A binder for this site on a PAS domain-containing protein from Rhodospirillales has to cover a largely aliphatic surface of strands and loops while accommodating the charged and polar side chains scattered through it. Burying leucine and isoleucine is generally favorable, but burying an arginine or glutamine without a partner carries a cost.

Target sequence: MPERPPAARADFPVESLTPWIGHIQIVERIGDGDSVRHRVRLVGTRIVYYEGRDNTGKFLDDVIPMDQRDELLEPYRRCADSRAPVYTSFYNCSEAAISSQLERLILPLAADGKTIDQFLVAIYRAAT

Starting nanobody (VHH) sequence: EVQLVESGGGLVQAGGSLRLSCVASGIDADDIVLAWYRQPPGNERDWVATIYQVNTHYADSVKGRFTVSRDNAKNTLYLQMNSLEPEDTATYYCWDLIRGIWGQGTLVTVSS

Predicted starting complex, target first:
């Protein structure tokens, strides 16, 4: 049987994620150094469905359980440091969320061309 | 009510240019992750370009010929299409990728 396209490709191109409807969110990077926090600015309806709640306006470190923070937040730091896309996968098993393997692509954004101040984040259910 | 309305389509000769508009209401243009898609007659919808604030991305088939831009004062996003080819013939749609909203489309026909 033909294999589904792997969502874990290391260079998952943005233009191949069609349709992206509802699978996109915008996350703000606020602060510097050890004080960096990540705030959800815009969240797509499919992400709300996967997470079981609308996290718009909330800080990720306030809503991610402590035992998952390193796995789920450190990729944002790598994305900002490398100024390059970061691809991760993770299993979402929170009580409020739909249990599933998820793929996440994080793209860095810099309004002034220098400081990474936001991320464009695509989240998809992994092929099983 | 949130709406996106495309306009600017029409008939153009190969090698010509055309600018499409996507007028947003109920949403600030700066808050839209907007994608232009096109659907050639009898075919599936193809991604063309995406814009969010200053960030733009293009499909390989249109790089160097098409440019996306935003005018916040008019709450409008644009697709400037240059060096048009018959293969660019399609109905063009603007989509808000976050909210799942799209316009009704504007037809572009490129004749040889």
């Amino acid at each position: 049987m033909p294999e589904r396209p792997p969502a874990a490709r290391a260079d998952f191109p943005v233009e191949s994620l069609t349709p992206w409807i509802g699978h996109i969110q915008i996350v703000e990077r606020i602060g510097d150094g050890d004080s960096v926090r990540h705030r959800v600015r815009l969240v797509g309806t499919r992400i709300v469905y996967y997470e079981g709640r609308d996290n718009t306006g909330k800080f990720l470190d306030d809503v991610i359980p402590m035992d998952q923070r390193d796995e789920l937040l450190e990729p944002y730091r790598r994305c900002a440091d490398s100024r390059a896309p970061v691809y991760t996968s993770f299993y979402n098993c929170s009580e409020a969320a739909i249990s599933s393997q998820l793929e996440r692509l994080i793209l860095p954004l810099a309004a002034d061309g220098k400081t990474i101040d936001q991320f464009l984040v695509a989240i998809y259910r992994a092929a099983t | 009510e949130v709406q996106l309305v495309e306009s600017g389509g029409g008939l153009v000769q190969a090698g010509g240019s055309l600018r499409l508009s996507c007028v947003a209401s109920g949403i600030d243009a700066d808050d839209i992750v907007l994608a232009w898609y096109r659907q050639p007659p009898g075919n599936e919808r193809d991604w063309v370009a995406t814009i969010y604030q200053v960030n733009t991305h293009y499909a390989d088939s249109v790089k160097g010929r098409f440019t996306v831009s935003r005018d916040n004062a008019k709450n409008t996003l644009y697709l400037q299409m240059n060096s048009l080819e018959p293969e660019d013939t399609a109905t063009y749609y603007c989509w808000d990728l976050i909210r799942g909203i799209w316009g009704q489309g504007t037809l572009v026909t490129v004749s040889s």

Numbering runs sequentially along each chain and follows no antibody scheme. All structures were computer models, and the effects on binding were predicted by scoring them, not measured.

At the start, the binder's CDR1 paired Asp31 with target Arg41 and set Val33 against target Ile26. CDR2 lay across the target's Ile26, Leu109, Ala111 and Gln118, while CDR3 covered its Ile21, Ile24 and Leu42. Framework residues Tyr37 and Trp47 met target Thr18 and Glu15, respectively. Mutations below are all in the binder, and each round was built on and compared with the best design so far.

The first round changed threonine 50 to tryptophan in CDR2, where the threonine had made no consistent contact with the target. Predicted binding was stronger, and the mutation was kept. Trp50 packed against target Val14 and Leu120, suggesting that the large indole reached a hydrophobic patch too distant for threonine.

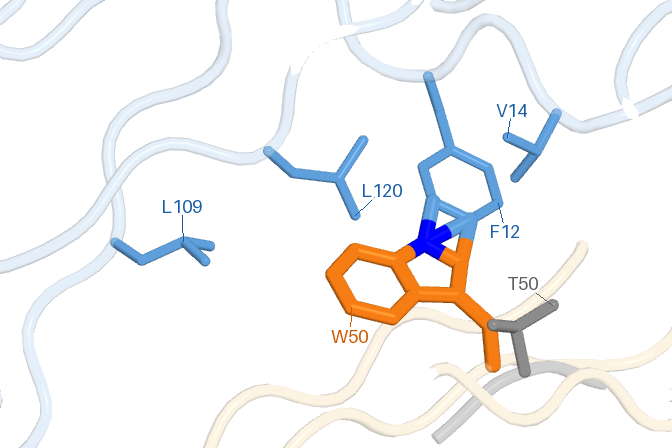
Threonine 50 to tryptophan near target Val14 and Leu120, with the old side chain gray, the new one orange and target residues blue. Here and below, any dashes link polar atoms that lie close in one sampled model; the text counts only contacts that most of the models share.

Round two combined tyrosine 52 to methionine in CDR2 with leucine 97 to proline in CDR3. Tyr52 had packed against target Ile26, Leu109 and Gln118 and hydrogen-bonded to Arg41 and Gln118. Leu97 had touched target Ile21 and Ile24, with a backbone hydrogen bond to Gly22. The pair underperformed badly in silico, and no reliable pose emerged. Methionine lacks the hydroxyl and proline the backbone NH, so either could have broken polar contacts.

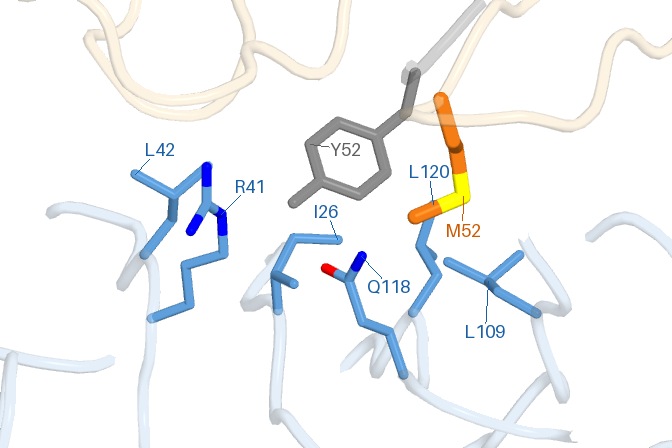
Tyrosine 52 to methionine, overlaid on the earlier pose near target Ile26, Arg41 and Gln118.

Next came aspartate 31 to glutamate and valine 54 to threonine. Asp31 had formed the salt bridge to target Arg41, and Val54 in CDR2 had rested on target Ala111. Predicted binding was much weaker, with no dependable placement of the binder. Both changes were conservative, but the longer acid may have misaligned the bridge, or the hydroxyl may have disturbed a nonpolar contact.

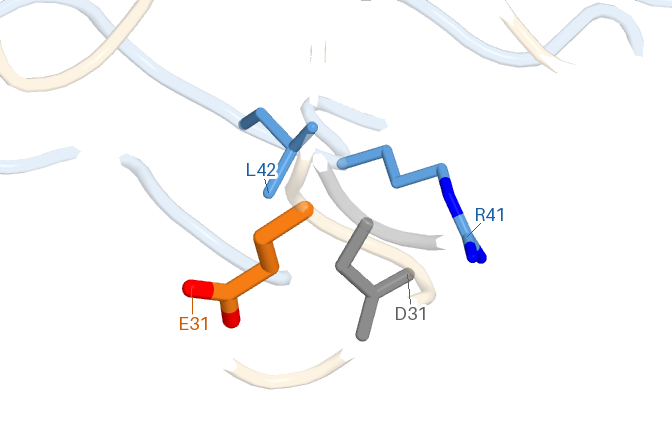
Aspartate 31 to glutamate, overlaid on the earlier pose beside target Arg41 and Leu42.

Round four tried tyrosine 52 to leucine alone, replacing the ring that lay on target Ile26 and Leu109 and bonded to Arg41 and Gln118. This design was far inferior by the score and had no credible pose. Hydrophobicity alone was apparently insufficient here.

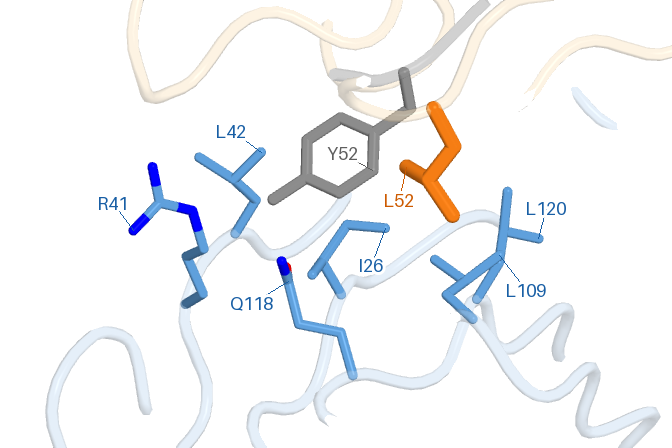
Tyrosine 52 to leucine, overlaid on the earlier pose among target Ile26, Arg41, Leu109 and Gln118.

In CDR3, round five made isoleucine 98 to methionine and arginine 99 to aspartate. Ile98 had packed on target Ile24 and Leu42 and bonded backbone to backbone with Thr45, while Arg99 only grazed Leu42 and Thr45. Predicted binding was weaker. Yet Met98 kept those contacts and added target Val43, Asp99 still brushed Thr45, and the binder's Trp95 gained target Met1. The contacts did not explain the decline.

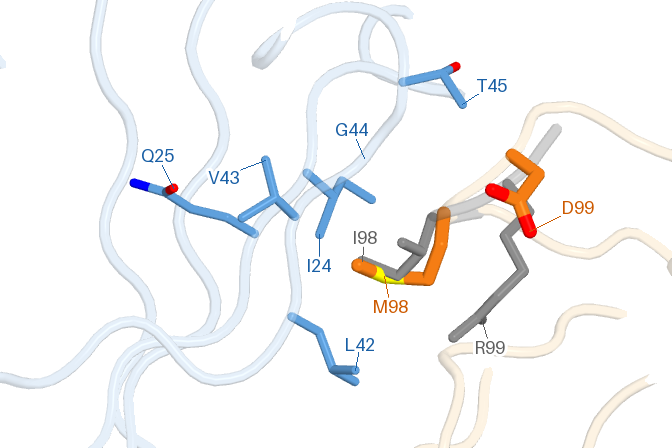
Isoleucine 98 to methionine and arginine 99 to aspartate, near target Ile24, Leu42, Val43 and Thr45.

Round six paired tryptophan 50 to threonine with glutamine 53 to arginine, both in CDR2. The tryptophan had covered target Val14 and Leu120, and the glutamine had hydrogen-bonded to target Gln118. The variant fell far behind in silico and could not be placed reliably. Since the starting design had docked with Thr50, Arg53 probably contributed.

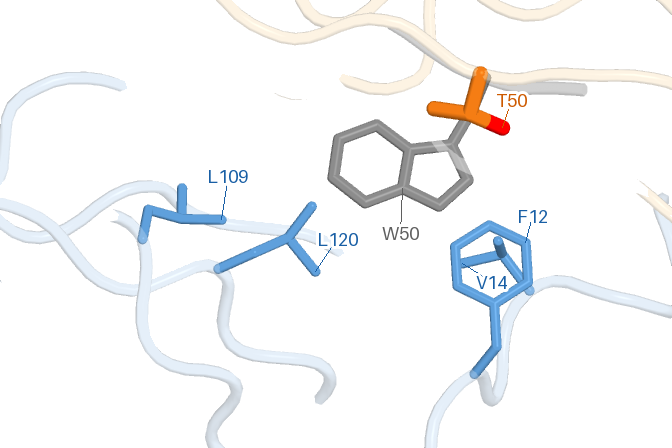
Tryptophan 50 to threonine, overlaid on the earlier pose near target Val14 and Leu120.

Tyrosine 52 to histidine followed, putting a smaller, polar ring at the position that contacted target Ile26, Arg41, Leu109 and Gln118. Predicted binding was much weaker, and the pose was uncertain. Together with the leucine result, this suggested that the site needed tyrosine's combination of a broad ring and a far-reaching hydroxyl.

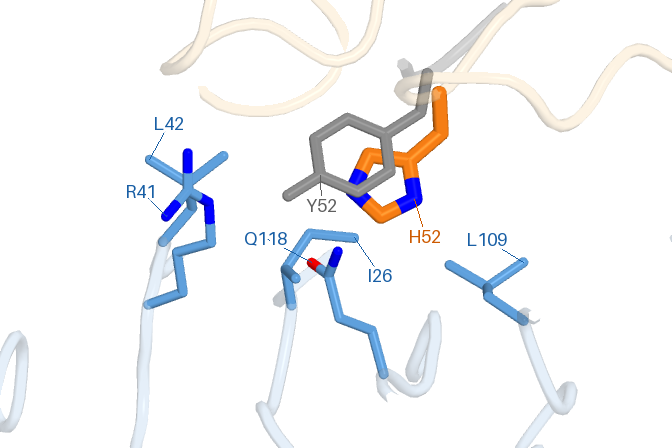
Tyrosine 52 to histidine, overlaid on the earlier pose near target Ile26, Arg41 and Gln118.

Round eight shortened two side chains, with aspartate 31 to alanine and isoleucine 98 to valine. The former had paired with target Arg41, and the latter had packed on target Ile24 and Leu42. By the score the result was greatly inferior, without a trustworthy pose. Loss of the charge, reduced packing or both could have been responsible.

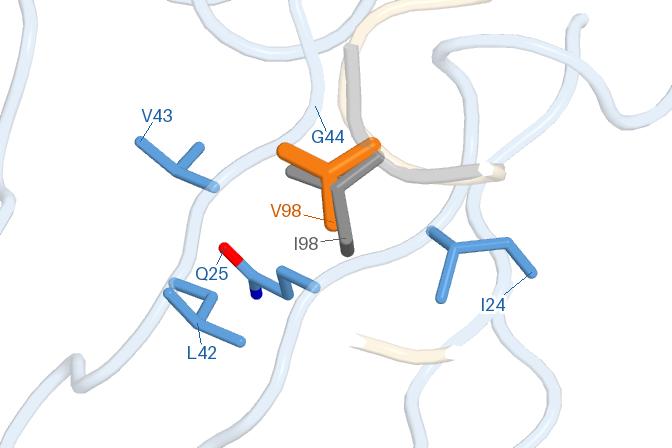
Isoleucine 98 to valine, overlaid on the earlier pose beside target Ile24 and Leu42.

Round nine made the single mutation tryptophan 50 to isoleucine, opposite target Val14 and Leu120. It underperformed by a wide margin in silico. The binder shifted, and Ile50 held no consistent contact. Like threonine, isoleucine is short and branched near the backbone, so it probably could not span the gap.

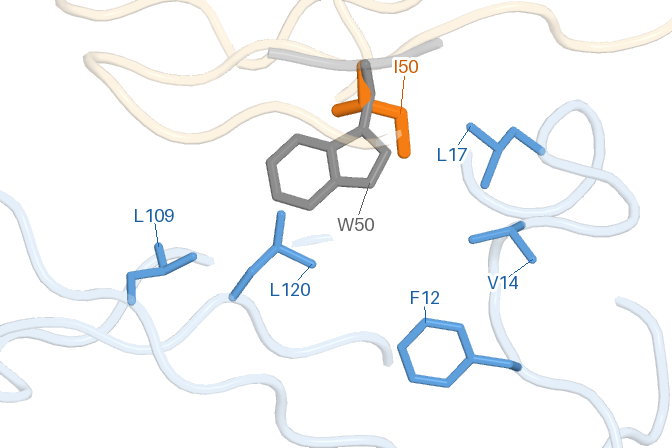
Tryptophan 50 to isoleucine near target Val14, Leu17 and Leu120.

Histidine 57 to phenylalanine and leucine 97 to tyrosine made up round ten. His57 in CDR2 had no regular partner, whereas Leu97 sat against target Ile21 and Ile24. Predicted binding was far weaker, and no convincing complex formed. Tyrosine may have crowded the leucine's niche, though an effect of Phe57 could not be excluded.

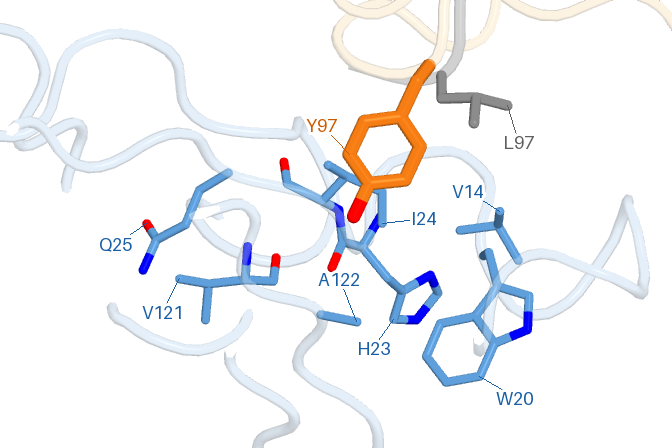
Leucine 97 to tyrosine, overlaid on the earlier pose near target Trp20, His23 and Ile24.

Round eleven changed asparagine 55 to methionine, at a CDR2 position that touched target Leu109. The mutant was far inferior by the score and lacked a reliable pose. A greasier neighbor for leucine might have seemed suitable, and the contacts offered no explanation. Asparagine may have helped shape the loop.

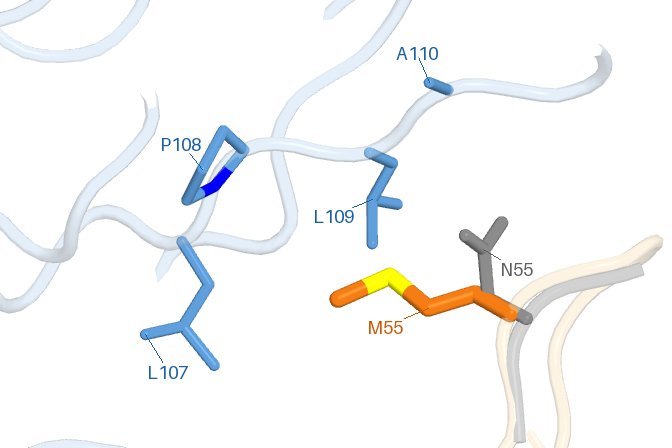
Asparagine 55 to methionine, overlaid on the earlier pose beside target Leu109 and Ala110.

Round twelve joined asparagine 55 to serine with leucine 97 to arginine. The old residues had contacted target Leu109 and the target's Ile21 and Ile24, respectively. Predicted binding was again much weaker, with the binder's position unresolved. A charge between two isoleucines would plausibly be costly, but the serine was not tested separately.

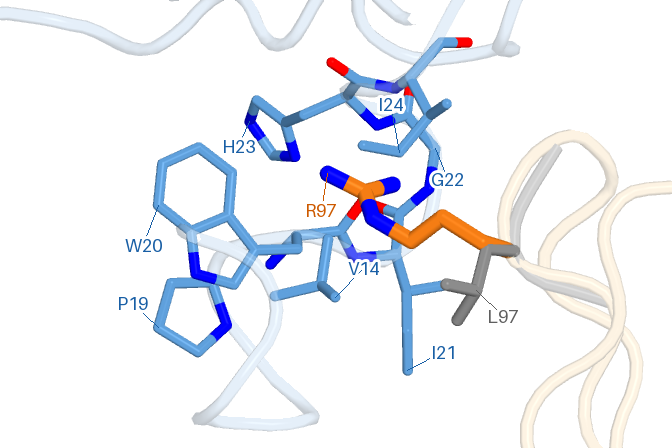
Leucine 97 to arginine, overlaid on the earlier pose near target Ile21, Gly22 and Ile24.

In round thirteen, tryptophan 50 to threonine accompanied arginine 99 to tyrosine. Trp50 had packed on target Val14 and Leu120, and Arg99 had skimmed target Leu42 and Thr45. The combination underperformed severely in silico and yielded no dependable pose. Losing the indole likely hurt, but Thr50 had supported a pose before, so Tyr99 was also suspect.

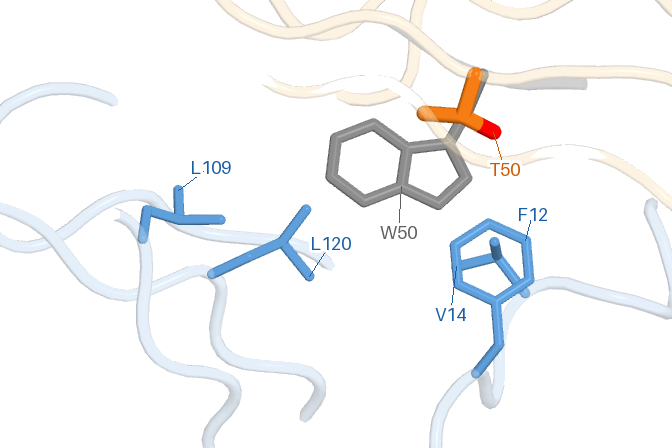
Tryptophan 50 to threonine, overlaid on the earlier pose among target Phe12, Val14, Leu109 and Leu120.

Round fourteen introduced histidine 57 to tryptophan and, in CDR3, glycine 100 to glutamate. His57 had no lasting contact, and Gly100 had only just reached target Ile21. The design was superior by the score, so both mutations joined Trp50 in the best design so far. Trp57 packed on target Leu109. Glu100 lay against target Ile21, Gly22 and Arg46, hydrogen-bonded to Thr45 and formed a salt bridge with Arg46. Both additions appeared to extend the interface, and their shares could not be separated.

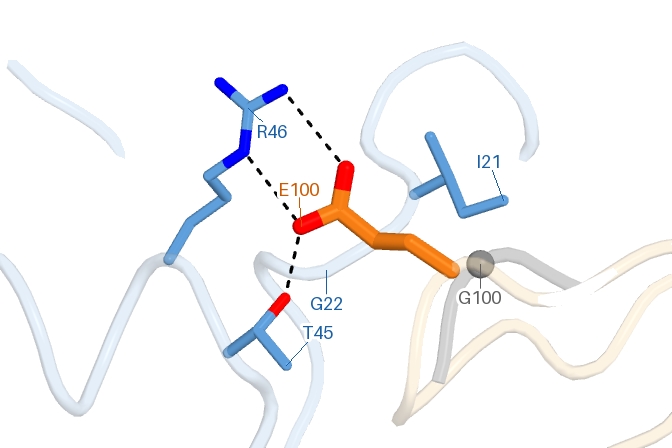
Glycine 100 to glutamate near target Ile21, Gly22, Thr45 and Arg46.

Round fifteen made asparagine 55 to histidine and isoleucine 98 to leucine. Asn55 by now made only glancing contact with target Leu109, while Ile98 still packed on target Ile24 and Leu42. This pair outperformed its parent in silico and was carried forward. His55 packed on target Leu109 and Ala110. Leu98 kept its predecessor's contacts, including the backbone bond to target Thr45, and added Gly44. The binder's Asp31 also gained target Leu42. A closer fit at either mutated position could have accounted for the gain.

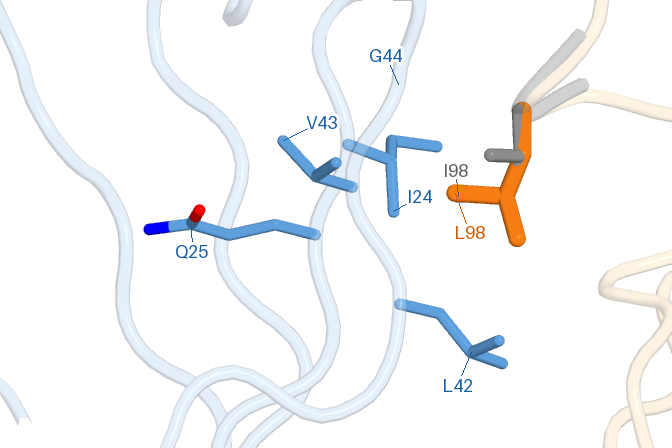
Isoleucine 98 to leucine near target Ile24, Leu42 and Gly44.

Tyrosine 58 to histidine and glutamate 100 to serine came next. Tyr58 in CDR2 had no regular contact, while Glu100 engaged target Ile21, Gly22, Thr45 and Arg46. Predicted binding was substantially weaker. His58 likewise found no partner, and Ser100 merely brushed Ile21, Gly22 and Thr45. The lost salt bridge and hydrogen bond were the likeliest cause, although His58 might have acted indirectly.

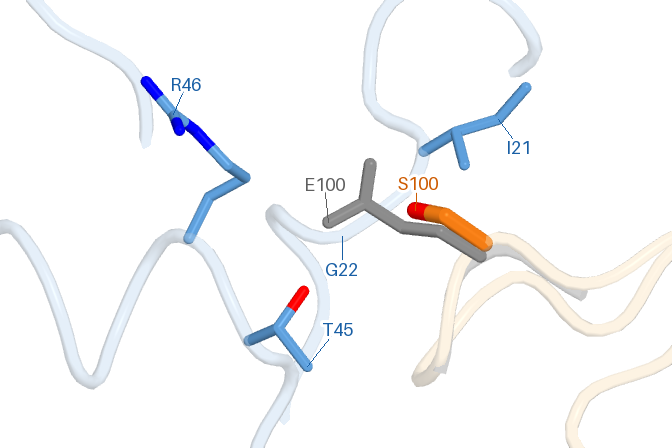
Glutamate 100 to serine near target Ile21, Thr45 and Arg46.

Round seventeen combined tyrosine 52 to arginine with leucine 98 to threonine. The tyrosine had bonded to target Arg41 and Gln118 while covering Ile26 and Leu109, and the leucine had packed on target Ile24, Leu42 and Gly44. The variant was far inferior by the score, with no credible placement. Arg52 would have faced a like charge, and Thr98 would have offered less nonpolar surface, so either might have sufficed.

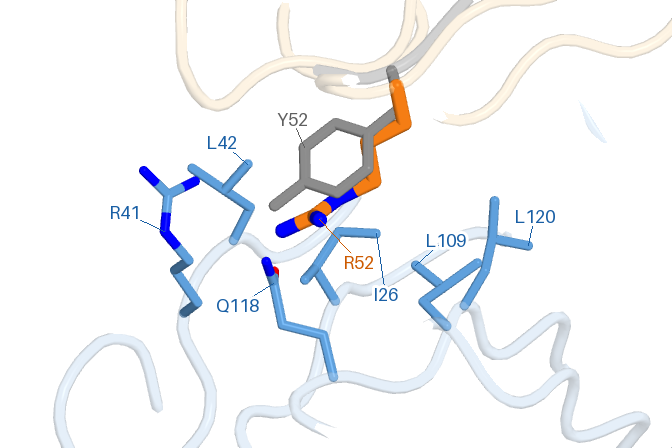
Tyrosine 52 to arginine, overlaid on the earlier pose near target Ile26, Arg41 and Gln118.

Round eighteen tested tryptophan 95 to glutamine, at a CDR3 residue that leaned on target Ile21. Predicted binding was essentially unchanged, and Trp95 was retained. Gln95 still packed on Ile21, and the binder's Tyr52 picked up target Leu42. This contact apparently did not require an aromatic ring.

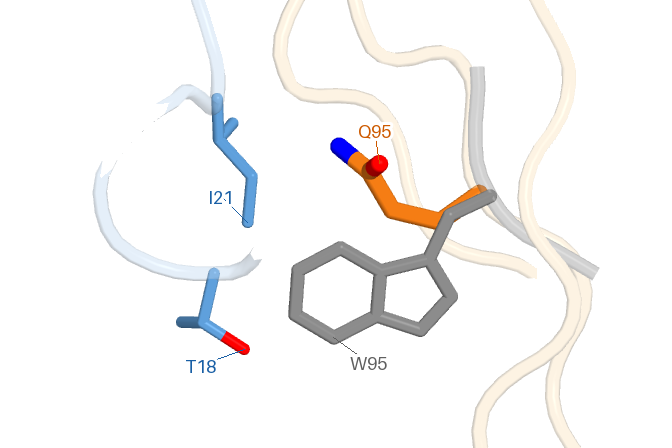
Tryptophan 95 to glutamine beside target Thr18 and Ile21.

Round nineteen brought glutamine 53 to arginine and glutamate 100 to glycine. Gln53 had hydrogen-bonded to target Gln118, and Glu100 had bonded to target Thr45 and Arg46. The design underperformed heavily in silico and gave no reliable pose. Removing the glutamate probably contributed, but earlier designs had docked with Gly100, which again cast suspicion on Arg53.

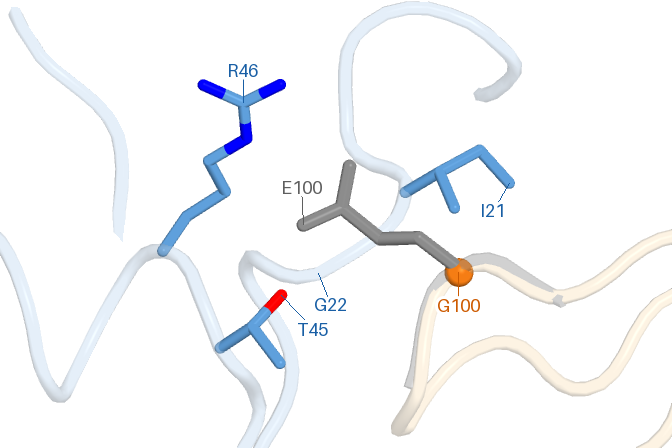
Glutamate 100 to glycine, overlaid on the earlier pose near target Thr45 and Arg46.

The best design overall came from round fifteen and differed from the start by Trp50, His55, Trp57, Leu98 and Glu100. Its predicted binding was far stronger than the starting nanobody's, and its interface was modelled with confidence. In that model, Trp50 also reached target Leu17, and Trp57 also reached target Leu120.

Final sequence: EVQLVESGGGLVQAGGSLRLSCVASGIDADDIVLAWYRQPPGNERDWVAWIYQVHTWYADSVKGRFTVSRDNAKNTLYLQMNSLEPEDTATYYCWDLLREIWGQGTLVTVSS

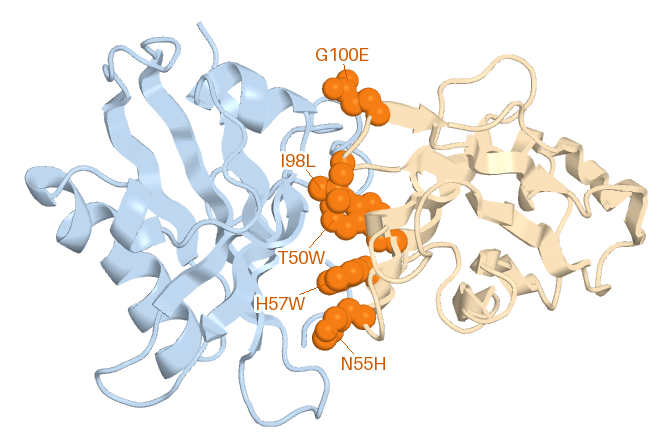
The whole final complex, with the target pale blue, the binder pale orange and side chains that differ from the start as orange spheres.

The predictions favored an aromatic CDR2 over the target's aliphatic surface. The clearest evidence, from single mutations, supported binder Trp50 against target Val14 and Leu120, and binder Tyr52 packing on target Ile26 and Leu109 while bonding to Arg41 and Gln118. Paired mutations supported rings at binder positions 55 and 57, histidine and tryptophan, around target Leu109. In CDR3, the favored design placed leucines at 97 and 98 against target Ile21, Ile24 and Leu42, with backbone bonds to Gly22 and Thr45. It answered each of the site's arginines with an acid, binder Asp31 for target Arg41 and binder Glu100 for target Arg46, and kept binder Gln53 for target Gln118. Position 95 tolerated glutamine.

The predictions argued against short side chains at binder position 50, any of the tested replacements for Tyr52, and methionine at 55. Less certainly, because these changes came in pairs, they disfavored altering either acid, putting arginine at 53, placing proline, tyrosine or arginine at 97, and shrinking residue 98.